# A minibinder for a cytidylate kinase-like protein

The target is a cytidylate kinase-like family protein from Gammaproteobacteria. Its binding site spans helices, strands and loops, and mixes hydrophobic side chains with charged ones.

Target sequence: MSFLGELFSSRTPDYPPLEADSRAGRKVAEVEHEIQELMHKVKQPLEVVPSDHAAYVFIGKPPKKFGLAWIHDGKVSGFNTLIEEHGVTPAEIEKVTEQLRESYLRHDDANHFTTTIDQRKVVVTASDALEREVHEIIDSIVH

Starting binder, 84 residues: SKREELEKRLEKLMKIVEELSKKHKKYGIKEEFIEYLKSLIEKAKNAKTDEEFEEYVDRLESQVFIFKIQGRENGGYTEKDKEQ

Modelled complex:
């Protein structure tokens, strides 16, 4: 493998910077405090799918290995919320994970941006369709 | 090789599951979930093809990742817990 081959083969995509005055930028700003709270709890990479006063956050390296958090009403929740508060079984957690993986893959052409929060690089995925699908998956369990 | 990498990964995951099993109350993981992780280990060991083996190792890794990141009491890891 040549030096140039290594530079191209192992790097994460270099997404454009998130503009603060864009639609996605303003949505991220609305939940930045909650994103920071999440950042204190997990050190893995974050990919934020913002909504109005809300967000879903993929933790890790979707679609293969990831967790999920969400921000609603100023509260950060996640898979632990499903297990502890909604009695979700192991099979149900794996089913949710597979549904999320499929949804993530269906929207791999969504617009992605990079921003920095608390000195950490955060990916922002601007996709109302992905947000809606993830919402439907999580909502079906918590209601 | 890819198969050898997956076998090393499975061995690492098996050690993590064993520790979770011994200390399940400290890690906030229910025994039901521990038994599920153990069942994925057995399915990987009994896989008939490399593709089936990779599938179960990936599923096991995904589930172990969830519990390492989001299964801890008090909503997060300390730096010491993360080294596990």
């Amino acid at each position: 493998m040549s030096f140039l081959g290594e530079l191209f083969s192992s790097r994460t995509p270099d997404y454009p910077p998130l503009e603060a005055d864009s639609r996605a930028g303003r949505k991220v700003a609305e939940v930045e405090h909650e994103i920071q709270e999440l950042m204190h709890k997990v050190k893995q990479p974050l990919e934020v799918v913002p909504s109005d006063h809300a967000a879903y956050v993929f933790i890790g390296k979707p679609p293969k290995k990831f967790g999920l958090a969400w921000i609603h009403d100023g509260k950060v929740s996640g898979f632990n919320t499903l297990i502890e508060e909604h009695g979700v079984t192991p099979a149900e957690i794996e089913k949710v994970t597979e549904q999320l993986r499929e949804s993530y893959l269906r929207h791999d052409d969504a617009n992605h941006f990079t921003t920095t929060i608390d000195q950490r690089k955060v990916v922002v995925t601007a996709s109302d369709a992905l947000e809606r699908e993830v919402h439907e998956i999580i909502d079906s369990i918590v209601h | 090789s890819k198969r050898e990498e997956l076998e090393k990964r499975l061995e690492k995951l098996m050690k993590i599951v064993e520790e979770l099993s011994k200390k399940h109350k400290k890690y906030g993981i229910k025994e039901e979930f521990i038994e599920y992780l153990k069942s994925l280990i057995e399915k990987a060991k009994n896989a008939k093809t490399d593709e089936e083996f990779e599938e179960y190792v990936d599923r096991l890794e995904s589930q172990v990742f969830i519990f390492k990141i989001q299964g801890r009491e008090n909503g997060g890891y300390t730096e010491k817990d993360k080294e596990q």

All structures and effects on binding described here are a prediction model's estimates, presumably reasonable but not measured. Each design is compared with the parent, meaning the best design so far. Substitutions are always in the binder, and one is carried forward only when its design becomes the new parent.

## The middle of helix 3

Problem: Binder Arg59 lies against target Glu94 and forms a salt bridge with it. How does Arg59Met fare?

Solution: The design ranks about level with the parent. The binder adopts a different pose, with Met59 against target Phe66. This hydrophobic contact may offset the lost salt bridge, though the change of pose makes that hard to judge.

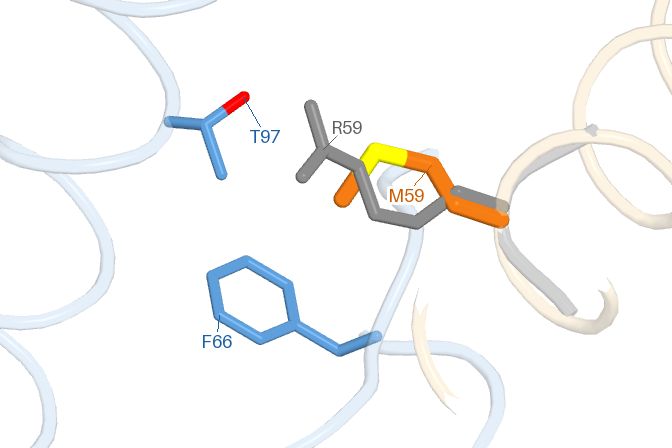
Arg59Met near target Phe66 and Thr97, with the old binder laid onto the new pose, the old side chain gray, the new one orange and target residues blue. Here and below, any dashes link polar atoms that lie close in one sampled model; the text counts only contacts that most of the models share.

Problem: Binder Glu61 rests on target Lys65 and pairs with its charge. What follows from Glu61Trp?

Solution: The modelled interaction gets much weaker, and the binder can no longer be placed reliably. Tryptophan cannot form the salt bridge, and its large ring probably fits poorly beside this lysine-bearing loop.

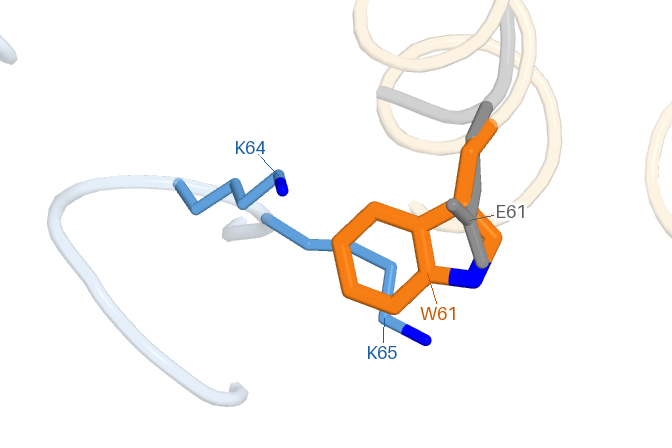
Glu61Trp laid onto the parent's pose, beside target Lys64 and Lys65.

Problem: Binder Phe65 sits against target Gln44, Gly60, Lys65 and Phe66. Where does Phe65Leu rank?

Solution: It ranks worse, and its pose is uncertain. Leucine is still hydrophobic, but its smaller, branched shape probably cannot cover the surface that a flat ring does.

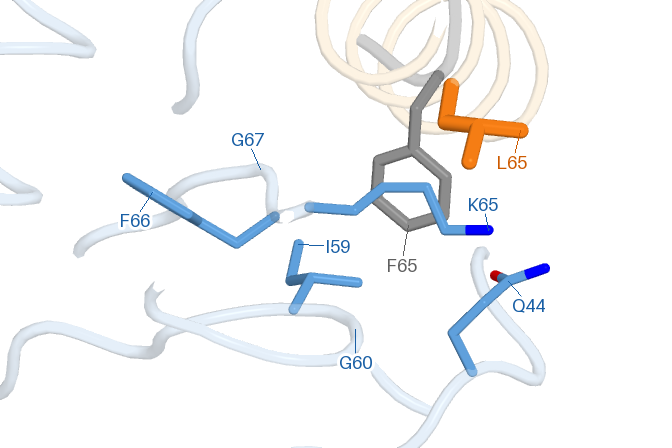
Phe65Leu laid onto the parent's pose, among target Gln44, Ile59, Gly60, Lys65 and Phe66.

## The periphery

Problem: Lys38, in binder helix 2, has no lasting contact with the target. What does Lys38Asn do?

Solution: The prediction hardly moves. Asn38 finds no steady partner either, which is probably why losing the charge matters little.

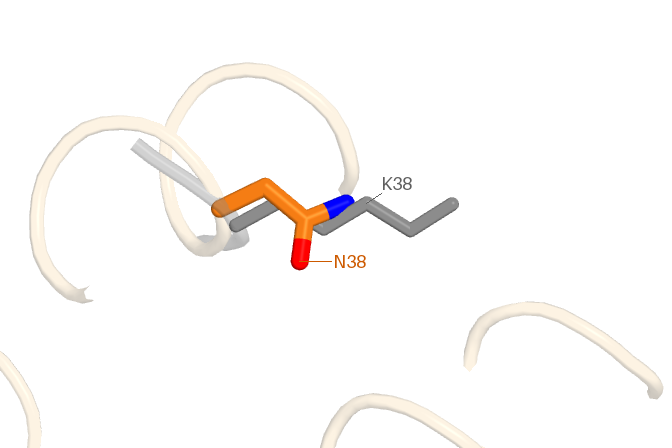
Lys38Asn, with no target residue near enough to draw.

Problem: Lys82, in the binder's tail, only grazes target Lys43. How does Lys82Leu compare with the parent?

Solution: The two come out about even. Leu82 makes no persistent contact, so its hydrophobic side chain apparently has nothing to lie against.

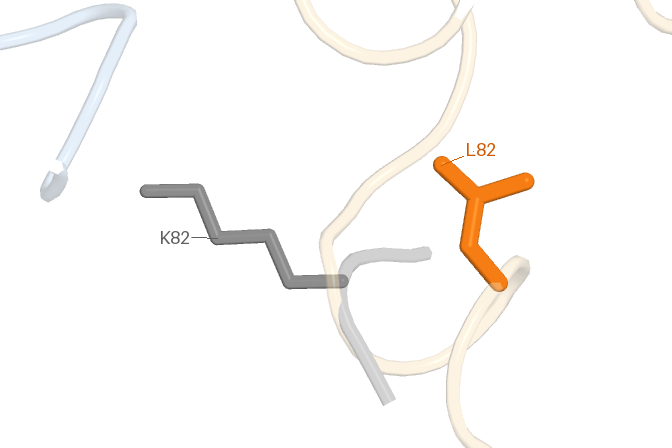
Lys82Leu, with the old binder laid onto the new pose and no target residue in range.

## Helix 3 and the target's strands

Problem: Binder Ile66 leans on target Phe79. What is the effect of Ile66Tyr?

Solution: The design is predicted to bind far more weakly, and no dependable pose emerges. Aromatic rings can pair well, but only given room. Tyrosine is probably too long here, and it may also bury a hydroxyl without a partner.

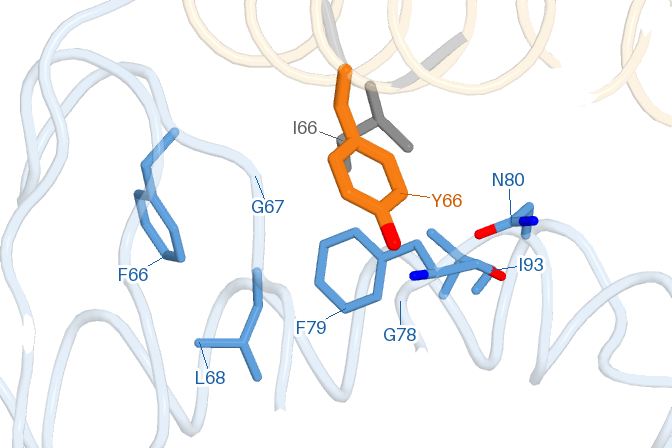
Ile66Tyr laid onto the parent's pose, near target Phe66, Leu68, Phe79 and Ile93.

Problem: Binder Gln70 hydrogen-bonds to the backbone of target Leu68 and touches target Phe79. How does Gln70Leu turn out?

Solution: It comes out far behind in the prediction, with the binder's placement in doubt. In this parent's arrangement the backbone hydrogen bond may be important, and a leucine side chain cannot supply it.

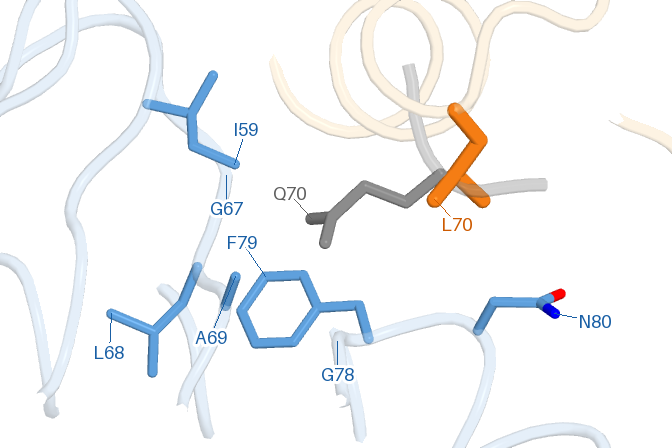
Gln70Leu among target Ile59, Leu68, Phe79 and Asn80.

Problem: Binder Arg72, late in helix 3, has no steady partner on the target. What does Arg72Met bring?

Solution: The design ranks better and becomes the parent. Met72 also lacks a steady contact at this stage, and binder Phe33 loses touch with target Ile93. The contacts do not explain the gain.

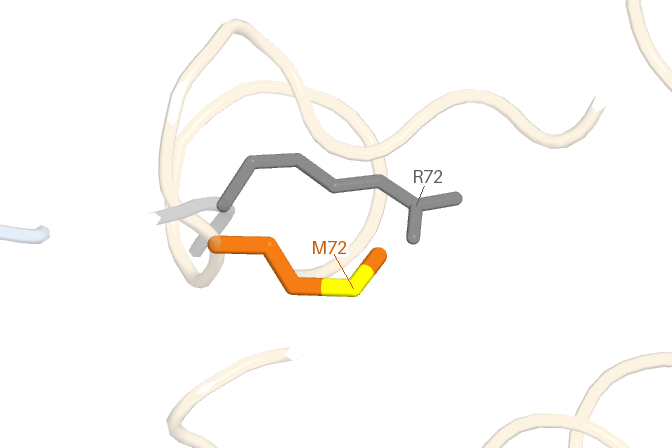
Arg72Met, with no target residue close enough to show.

Problem: With Met72 in place, binder Phe65 touches target Ile59 as well as Gln44, Gly60, Lys65 and Phe66. How does Phe65Leu fare in this parent?

Solution: It ranks far worse, again without a trustworthy pose. Losses in two different parents suggest that this patch needs the breadth of the aromatic ring.

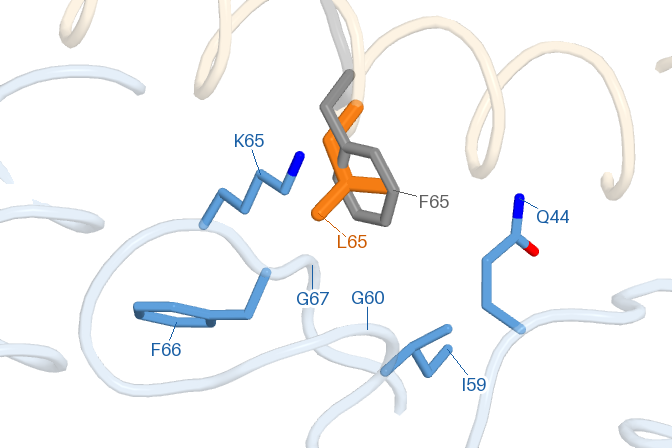
Phe65Leu beside target Gln44, Ile59, Gly60, Lys65 and Phe66.

## Helix 3 and the target's helices

Problem: Binder Gln63 lies against target Glu94. What happens with Gln63Met?

Solution: The modelled interaction gets much stronger, and Met63 joins Met72 in the parent. It keeps the contact with target Glu94 and also reaches Pro90 and Ile93 on the same helix. A flexible, nonpolar side chain probably suits those two hydrophobic residues better than an amide, which is costly to remove from water.

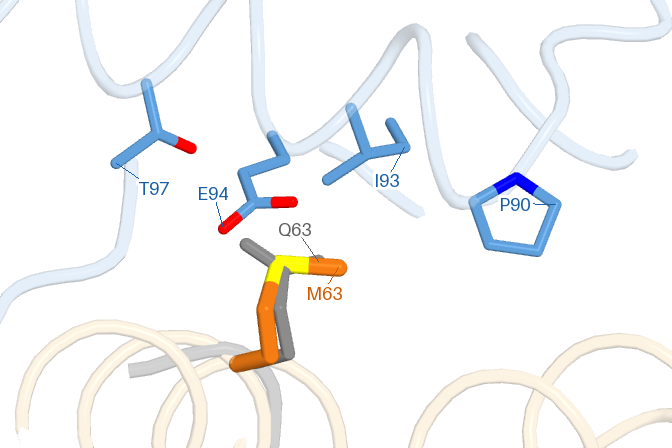
Gln63Met facing target Pro90, Ile93, Glu94 and Thr97.

Problem: Binder Gln70 now touches target Asn80 and hydrogen-bonds to it. Where does Gln70Ile land?

Solution: It is roughly tied with the parent. Ile70 stays against target Asn80, and binder Phe67 picks up a contact with target Ile83. Position 70 had already let go of target Leu68, which may be why a nonpolar residue is tolerated now, although isoleucine also differs in shape from the earlier leucine.

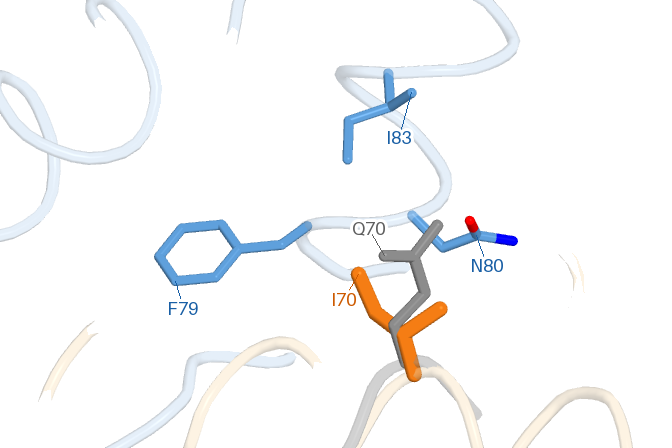
Gln70Ile near target Phe79, Asn80 and Ile83.

Problem: In the parent, binder Phe67 makes no consistent contact with the target. What is the result of Phe67Ala?

Solution: The design is predicted to bind more tightly, so Ala67 is carried forward with both methionines. Alanine has no steady contact either. Binder Phe33 parts from target Thr89, and binder Gln70 loses a hydrogen bond to target Asn80. Removing the bulky ring may let the helix settle better, but the contacts do not account for the gain.

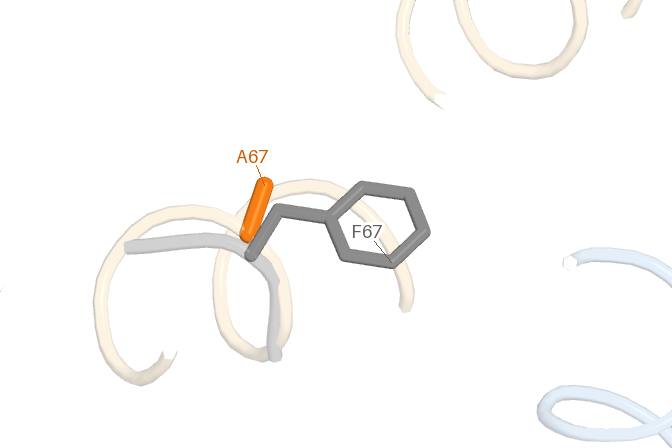
Phe67Ala, with no target residue within drawing distance.

Problem: In the Ala67 parent, binder Gln70 touches target Asn80 and hydrogen-bonds to it through the binder's backbone. What does Gln70Ile do here?

Solution: The ranking is essentially unchanged. Ile70 lies against target Phe79 and Asn80, suggesting that nonpolar contact serves about as well as glutamine in this arrangement.

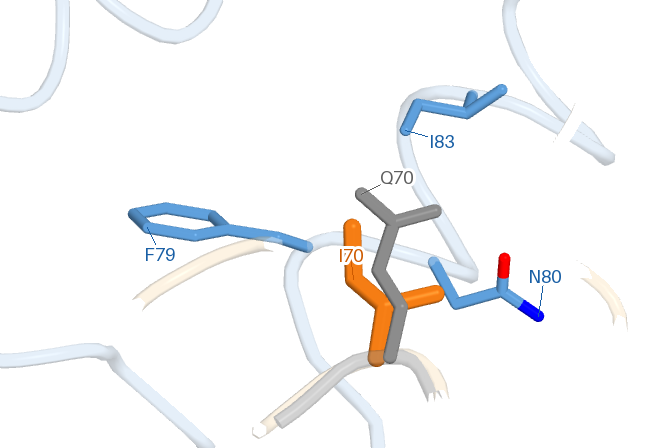
Gln70Ile alongside target Phe79, Asn80 and Ile83.

## Outer positions and the hydrophobic center

Problem: Glu19, in binder helix 1, has no regular contact with the target. How does the charge reversal Glu19Arg rank?

Solution: Neither design comes out clearly ahead. Arg19 does not engage the target either, so the sign of the charge seems unimportant here.

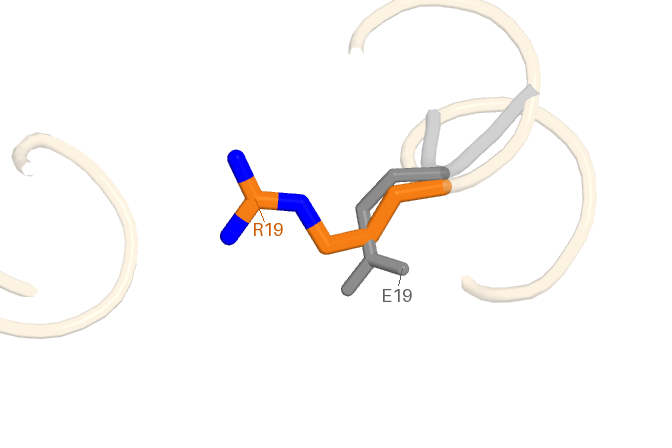
Glu19Arg, with no target residue nearby to draw.

Problem: Binder Ile66 now nestles against target Phe79, Ile93 and Thr97. What follows from Ile66Val?

Solution: Predicted binding stays about the same. Val66 retains only the contact with target Phe79. Together with the tyrosine result, this suggests that the position tolerates a slightly smaller aliphatic residue much more readily than a large aromatic one.

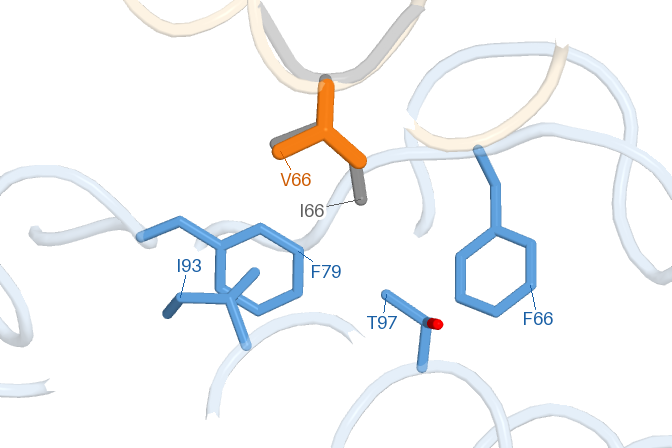
Ile66Val among target Phe66, Phe79, Ile93 and Thr97.

## Around the target's basic residues

Problem: Glu79, in the binder's tail, just brushes target Lys43. What is the effect of Glu79Gln?

Solution: The design holds level with the parent. Gln79 has no stable contact, and the original charge attraction was probably too fleeting to contribute much.

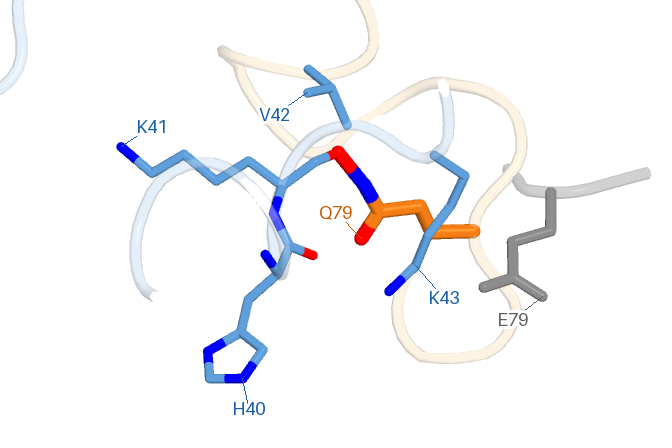
Glu79Gln near target His40, Lys41, Val42 and Lys43.

Problem: Binder Glu61 still lies along target Lys65 in a salt bridge. How does Glu61Asp compare?

Solution: The modelled interaction is about as strong as before. The shorter Asp61 gives up the packing but keeps the salt bridge. Set beside the tryptophan result, this suggests that a compact, negatively charged side chain matters more than its exact length.

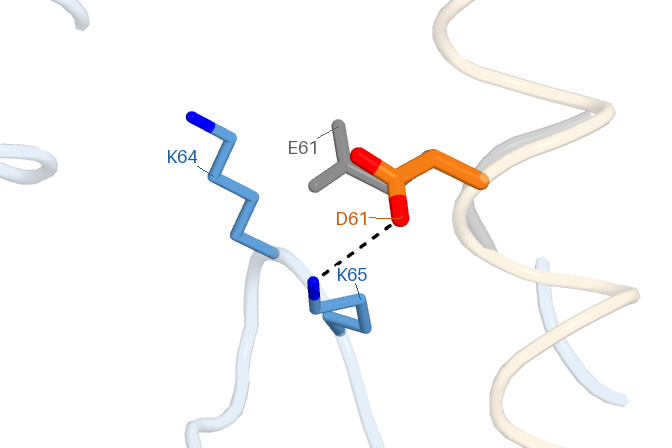
Glu61Asp beside target Lys64 and Lys65.

Problem: Binder Ser62 hydrogen-bonds to target Arg101. Where does Ser62Gln rank?

Solution: It ranks alongside the parent. Gln62 keeps the bond to target Arg101, adds one to the backbone of target Phe66 and touches target Thr97, while binder Ile66 loses its own contact with that threonine. The gains may be offset by this loss and by the cost of fixing a longer side chain in place.

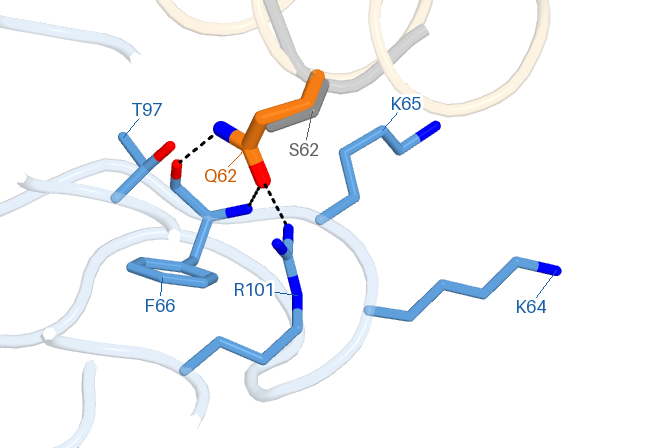
Ser62Gln among target Lys64, Lys65, Phe66, Thr97 and Arg101.

## The whole interface

The best design is Gln63Met/Phe67Ala/Arg72Met. It ranks far better than the start, and its interface is predicted with confidence.

Final sequence: SKREELEKRLEKLMKIVEELSKKHKKYGIKEEFIEYLKSLIEKAKNAKTDEEFEEYVDRLESMVFIAKIQGMENGGYTEKDKEQ

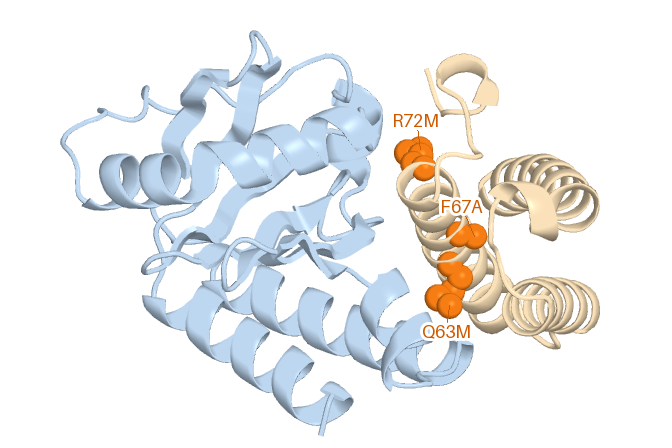
The final complex, with the target pale blue, the binder pale orange and the side chains that differ from the start as orange spheres.

The predictions favor a binder whose helix 3 presents a well-fitted hydrophobic face. Binder position 65 prefers phenylalanine, spread over target Gln44, Ile59, Gly60, Lys65 and Phe66. Position 63 prefers methionine, against target Pro90, Ile93 and Glu94, and position 66 takes isoleucine or valine against target Phe79. Alanine at 67 and methionine at 72 are favored for less clear reasons, although Met72 does reach target Val42 and Gln44 in the final complex.

Polar contacts surround this face. Binder position 61 suits an acidic residue of either length opposite target Lys65, and position 62 can use serine or glutamine to reach target Arg101. Binder Gln70, Glu73 and Asn74 gather around target Asn80. From helix 2, binder Glu32, Phe33 and Tyr36 cover target Pro90, though no substitution tests them.

The predictions disfavor bulky aromatics at binder positions 61 and 66, leucine in place of the ring at 65, and leucine at 70 while glutamine there bonds to the target's backbone. Changing the charge at outlying positions 19, 38, 79 or 82 brings no clear predicted benefit.